Side-chain swaps in a minibinder against an anti-sigma factor antagonist

The target was an anti-sigma factor antagonist from the Bacteroidota/Chlorobiota group, possibly a single domain of the full protein.

Target sequence: MNYTINKIDGIAIFTLNENRLDANISGLVKGEFTALVKENSVRKMVIDLSSVESCDSSGLSTLLVANRLMGSVSGSLRIVCPSKKILTLIKITQLDKVLKLSNSYEEAMSELKLLH

Starting binder, 82 residues: SMTLFEQQLVLIKRVEKASKGLSAVEQYKLIKKALEKELKRVEKLLKEAGGDDPELIDGVYHAKNLIEIHEARVEMQEAADN

In silico complex, binder last:
Amino acid sequence: MNYTINKIDGIAIFTLNENRLDANISGLVKGEFTALVKENSVRKMVIDLSSVESCDSSGLSTLLVANRLMGSVSGSLRIVCPSKKILTLIKITQLDKVLKLSNSYEEAMSELKLLH
Amino acid sequence: SMTLFEQQLVLIKRVEKASKGLSAVEQYKLIKKALEKELKRVEKLLKEAGGDDPELIDGVYHAKNLIEIHEARVEMQEAADN
């Protein structure tokens, strides 16, 4: 699985460099999010989907797990640059009502920096 | 032809449309119930096919994930309403 994790000003930036977020990688991605929150005490996170073309139901579950993990520690999450295909799935399942989505990495970072 | 996952997404949209006017929690529960019925249908087909049809295996997998997503949304919405 191709990904990077950077930390800038207390914000963890998880960038997925895979074409699909699906069953082949969803368990590994969830494991990384769990470690960031539980082992590295991350409280501000960006999930950068700009390289990801599509996902499936497992990918949607992964995003929801991240949201619930961050919620459990009163943290803040932004999901950045979802493709049209991914955004369509998020809207069909109404996950857009609980996920904070942005088409701008810079805007998401600026918003997170303003939070305490 | 539509995959089982695509059919399940259509099912979600259909139940959402038919449940307009209900509370969010009631809507999520109806969607979950419809997906549980679909899961039972696909599980039966998979068993009859001998347990190794890839499209049916995927259909079971996606239905289970979508059910879990809607279970979580019920829990989240109930907590928010309290």
């Amino acid at each position: 699985m191709n990904y990077t994790i950077n930390k800038i000003d207390g914000i963890a930036i998880f960038t997925l460099n895979e074409n699909r977020l699906d069953a082949n990688i969803s368990g590994l991605v969830k494991g990384e999010f769990t470690a960031l929150v539980k082992e590295n005490s991350v409280r501000k996170m960006v999930i950068d989907l700009s390289s990801v073309e599509s996902c499936d139901s497992s990918g949607l579950s992964t995003l929801l797990v991240a949201n619930r993990l961050m919620g459990s520690v009163s943290g803040s999450l932004r999901i950045v640059c979802p493709s049209k295909k991914i955004l369509t799935l998020i809207k069909i399942t109404q996950l857009d009502k609980v996920l904070k989505l942005s088409n701008s990495y810079e805007e998401a970072m600026s918003e997170l920096k303003l939070l305490h | 032809s539509m995959t089982l996952f695509e059919q399940q997404l259509v099912l979600i949209k259909r139940v959402e449309k038919a449940s307009k006017g209900l509370s969010a929690v009631e809507q999520y529960k109806l969607i979950k119930k419809a997906l549980e019925k679909e899961l039972k249908r696909v599980e039966k087909l998979l068993k009859e096919a001998g347990g190794d049809d890839p499209e049916l295996i995927d259909g079971v997998y996606h239905a289970k994930n979508l059910i879990e997503i809607h279970e979580a949304r019920v829990e989240m919405q109930e907590a928010a309403d309290n």

The target's site was mostly helical. It combined hydrophobic residues (L60, L64, L89, I92, L95, V98) with polar ones, including D56, S57, R68, T93 and Q94, and the binder met it mainly with helices 1 and 3. All structures and binding outcomes here were computer predictions, not measurements. Each mutant was made from the baseline, meaning the best design up to that point, and compared with it.

1. After H70F, the binder was predicted to gain affinity over the baseline. The histidine in helix 3 had only grazed target T93, whereas phenylalanine rested against it. Threonine has a methyl group, so a nonpolar ring plausibly made a better partner, enough to outweigh the loss of a hydrogen bond between binder Q27 and target Q94. The swap was carried forward.

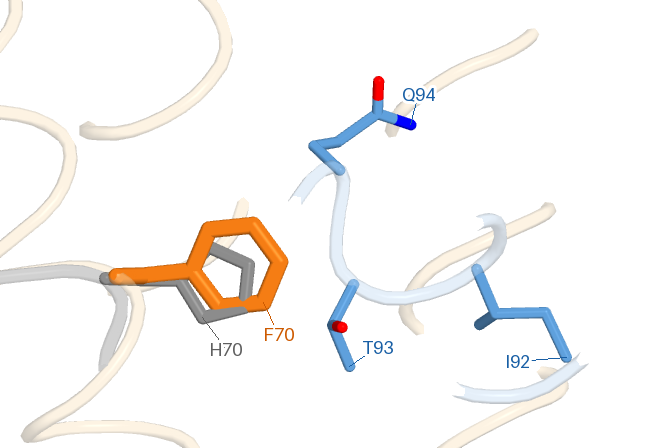
H70F beside target I92, T93 and Q94, with the old side chain in gray, the new one in orange and target residues in blue. In every panel, a dashed line is a polar contact in that particular model; the text goes by what most predictions agree on, which may be fewer bonds.

2. The predicted binding outcome for L9F, set against the baseline, was a large loss. Leucine in helix 1 had sat against target L89 and I92, and phenylalanine reached L60 and T93 as well. The added contacts did not explain the drop, though the rigid ring may have been too bulky to settle there. L9 stayed.

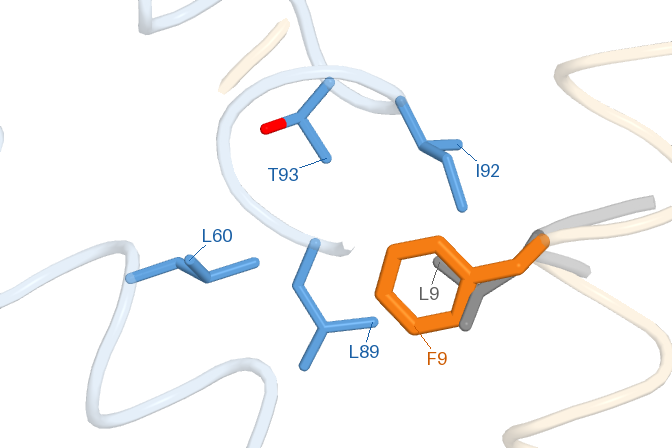
L9F with target L60, L89, I92 and T93.

3. The expected effect of E16L was stronger binding. In the baseline, this helix 1 glutamate only brushed target Q94, while leucine lay against it. An uncharged side chain probably covered the glutamine's methylene groups without the cost of pulling a carboxylate out of water. The swap was kept, making H70F+E16L the baseline.

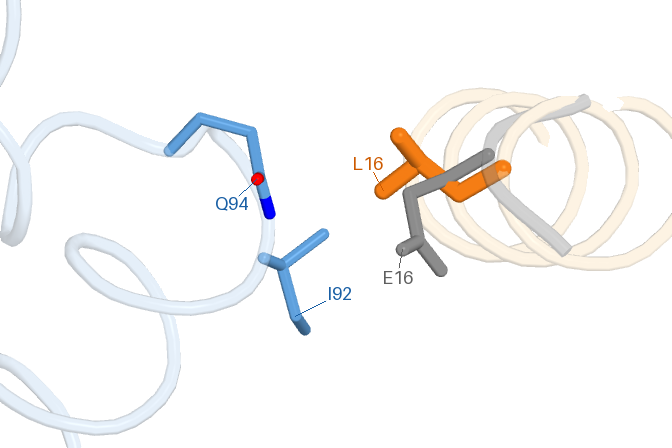
E16L with target I92 and Q94.

4. After L16F, computed affinity was about level with the baseline. The ring met target Q94 as leucine had, but binder L9 lost touch with target I92, and binder I69 with target S61 and L64. Either hydrophobic side chain seemed able to cover Q94, with no net benefit from extra bulk. L16 stayed.

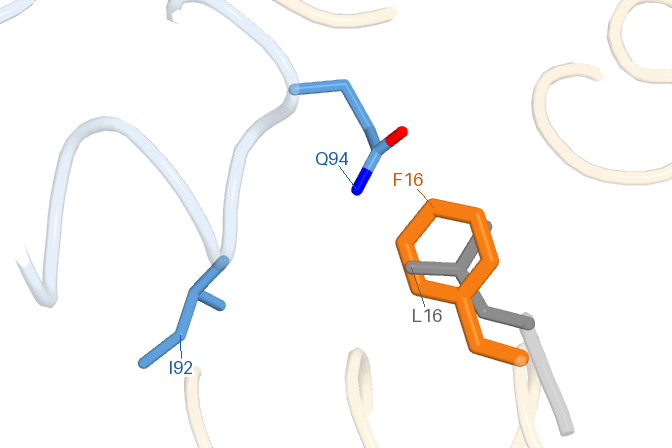
L16F with target I92 and Q94.

5. For F70P, the modelled binding outcome was a large loss. Proline gave up the contact with target T93 and, lacking a backbone NH, may also have distorted helix 3. Target Q94 lost its contact with binder Y28 and its hydrogen bond from binder R73, while binder I69 left target S61. New contacts from binder F5 to target L89 and binder A72 to target L64 did not compensate, and F70 was retained.

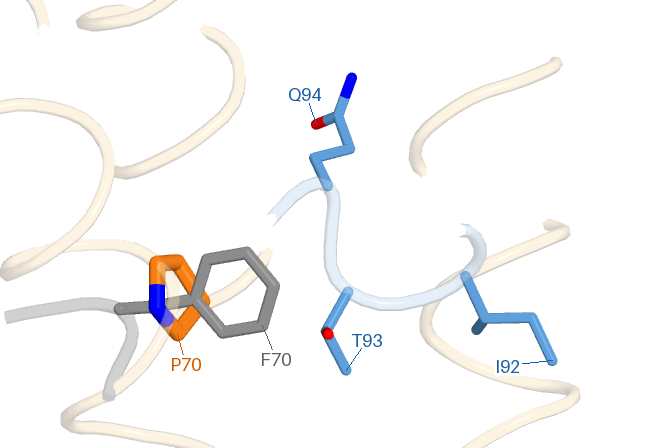
F70P with target I92, T93 and Q94.

6. The predicted effect of L9A was much weaker binding. Alanine still touched target I92 but no longer reached L89, which binder F5 now contacted. Taken with L9F, this suggested a space with a preferred size, underfilled by a methyl group and crowded by a ring. The swap was dropped.

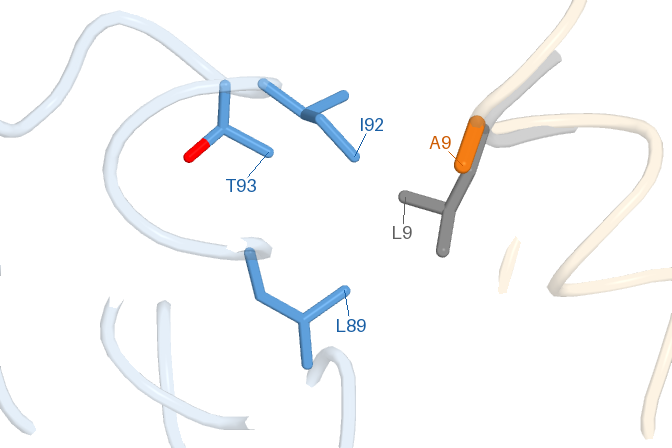
L9A with target L89, I92 and T93.

7. After L66A, the binder was predicted to lose affinity relative to the baseline. Leucine in helix 3 had leaned on target S57, whereas alanine made no lasting contact with the target. Binder F5 picked up target L89, apparently too little to replace the surface that leucine had covered. L66 stayed.

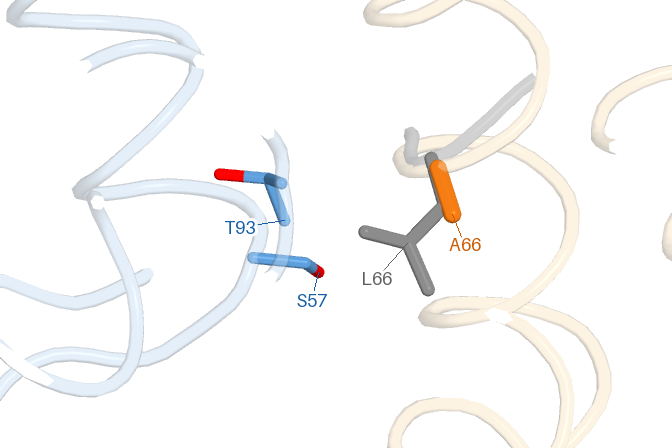
L66A with target S57 and T93.

8. The computed binding outcome for M76I was a wash. Methionine, late in helix 3, had spanned target L64, R68 and V98, while the shorter, branched isoleucine reached only R68. The contacts from this position to L64 and V98 therefore seemed to add little. The baseline was unchanged.

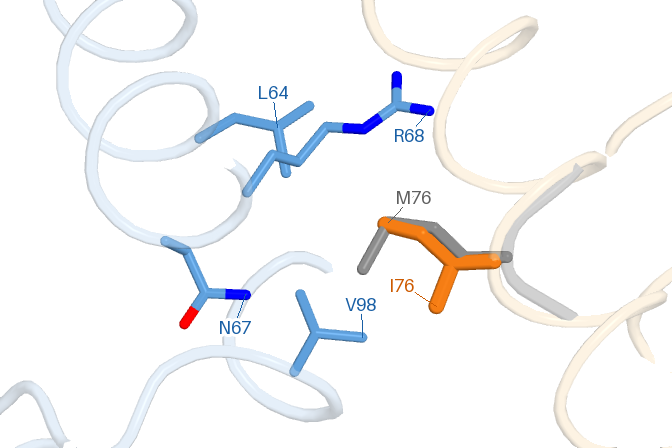
M76I with target L64, N67, R68 and V98.

9. R73L was expected to make binding neither stronger nor weaker. The helix 3 arginine had hydrogen-bonded to the backbone of target Q94 and touched L95 and V98. Leucine could not make that bond but lay against Q94 and V98, and binder F5 gained target L89. Nonpolar contact may have offset the lost polar one. R73 stayed.

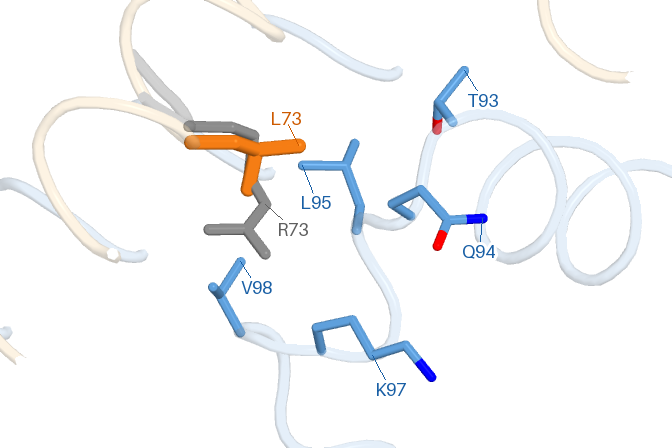
R73L with target T93, Q94, L95, K97 and V98.

10. After F70S, predicted affinity fell far below the baseline. Serine had no stable hold on the target, and binder I69 lost target S61, although binder A72 and R73 gained target L64 and K97, respectively. Because serine lacks proline's backbone constraint, the two results together pointed to the missing ring against T93 as a shared cause. The swap was discarded.

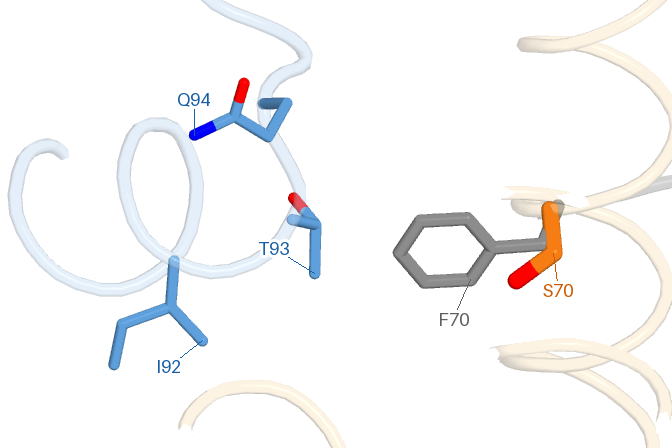
F70S with target I92, T93 and Q94.

11. Compared with the baseline, the modelled binding outcome for M76Y was a draw. Tyrosine kept methionine's contacts with target L64, R68 and V98 and added a hydrogen bond to N67. Binder A72 gained target L64, while binder I69 lost S61 and L64. These changes may have cancelled, or, as M76I also suggested, the position was simply tolerant. M76 stayed.

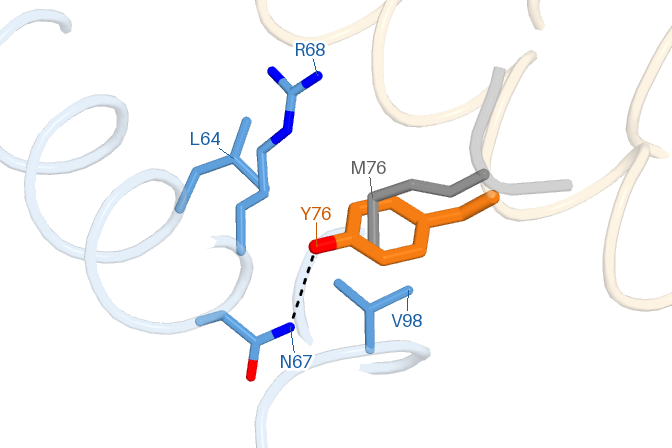
M76Y with target L64, N67, R68 and V98.

12. The predicted effect of E75Q was to leave binding strength about where it was. The helix 3 glutamate had formed a salt bridge with target R68, which glutamine replaced with a hydrogen bond. The negative charge thus appeared dispensable. The swap was not carried forward.

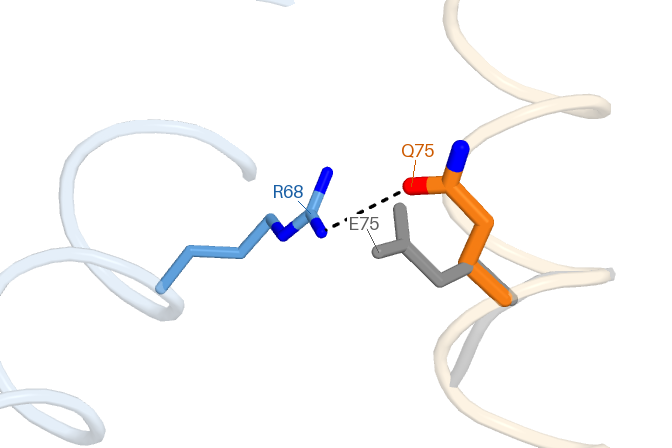
E75Q with target R68.

13. After L9I, the binder showed parity with the baseline in computed affinity. Isoleucine preserved the contacts with target L89 and I92, while binder F5 gained target L89 and binder Y61 lost target S58. Isoleucine matches leucine in volume, which supported the idea that size mattered more here than branching. L9 stayed.

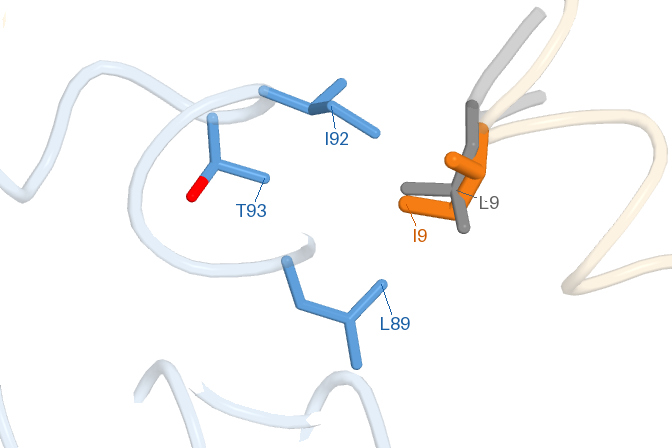
L9I with target L89, I92 and T93.

14. The predicted binding outcome for E75S was a wash. Serine gave up the salt bridge to target R68 and made no persistent contact in its place. Even the hydrogen bond seen with glutamine therefore seemed unnecessary, perhaps because water could satisfy the arginine about as well. E75 remained in the baseline.

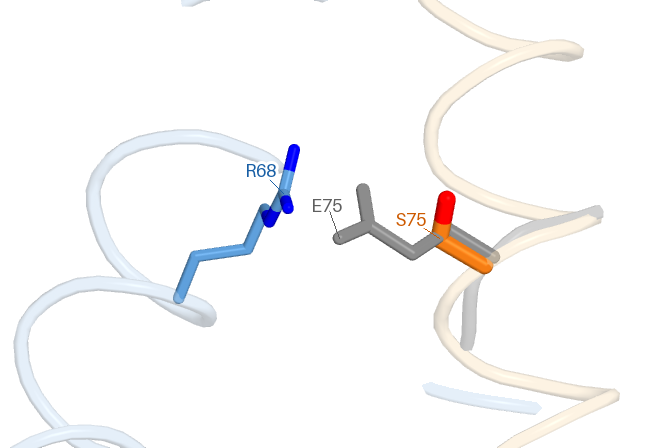
E75S with target R68.

15. Y28L was expected to leave binding about as strong as before. The helix 2 tyrosine had rested on target Q94, and leucine only skimmed it. That contact seemed to be a minor one, possibly because binder L16 also covered Q94. Y28 stayed.

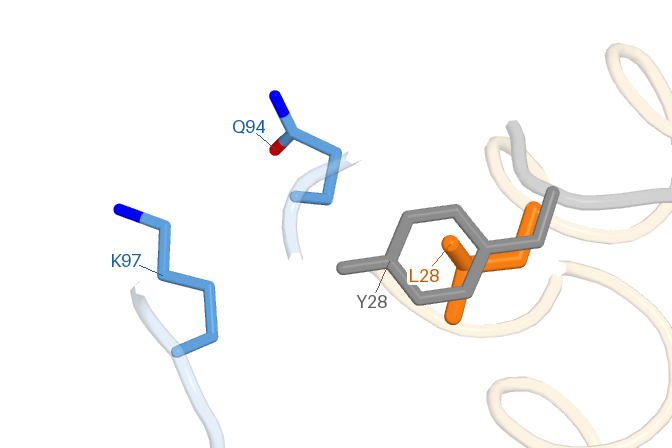
Y28L with target Q94 and K97.

16. After N65Q, modelled affinity was on a par with the baseline. The helix 3 asparagine had both touched target S57 and hydrogen-bonded to it. Glutamine, one methylene longer, kept the contact without the bond, suggesting that the bond contributed little overall. The swap was not kept.

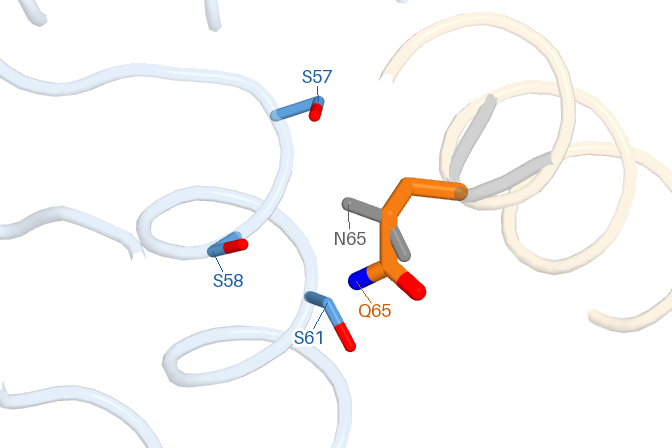
N65Q with target S57, S58 and S61.

The best design overall was H70F+E16L, which was predicted to bind more strongly than the starting binder and had a confidently modelled interface.

Final sequence: SMTLFEQQLVLIKRVLKASKGLSAVEQYKLIKKALEKELKRVEKLLKEAGGDDPELIDGVYHAKNLIEIFEARVEMQEAADN

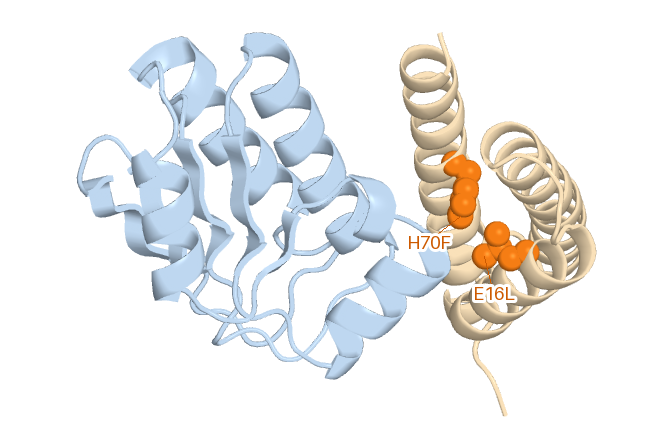
The whole final complex, with the target in pale blue, the binder in pale orange and the side chains changed by H70F+E16L as orange spheres.

Against this target, the predictions favored well-fitted hydrophobic side chains facing its L89 to Q94 stretch. On the binder, that meant phenylalanine at 70 against target T93, leucine or isoleucine at 9 against target L89 and I92, and leucine or phenylalanine at 16 against target Q94. They also favored leucine over alanine at 66, against target S57. Binder F5, I12, K13, Y61, H62 and I69 sat in the interface too, but were never swapped, so their importance remained untested.

Binder positions 28, 65, 73, 75 and 76 tolerated the swaps tried, and adding or removing a hydrogen bond or salt bridge among them made little predicted difference. The choices to avoid, on these predictions, were alanine or phenylalanine at 9 and proline or serine at 70 above all, followed by alanine at 66 and the original histidine at 70 and glutamate at 16.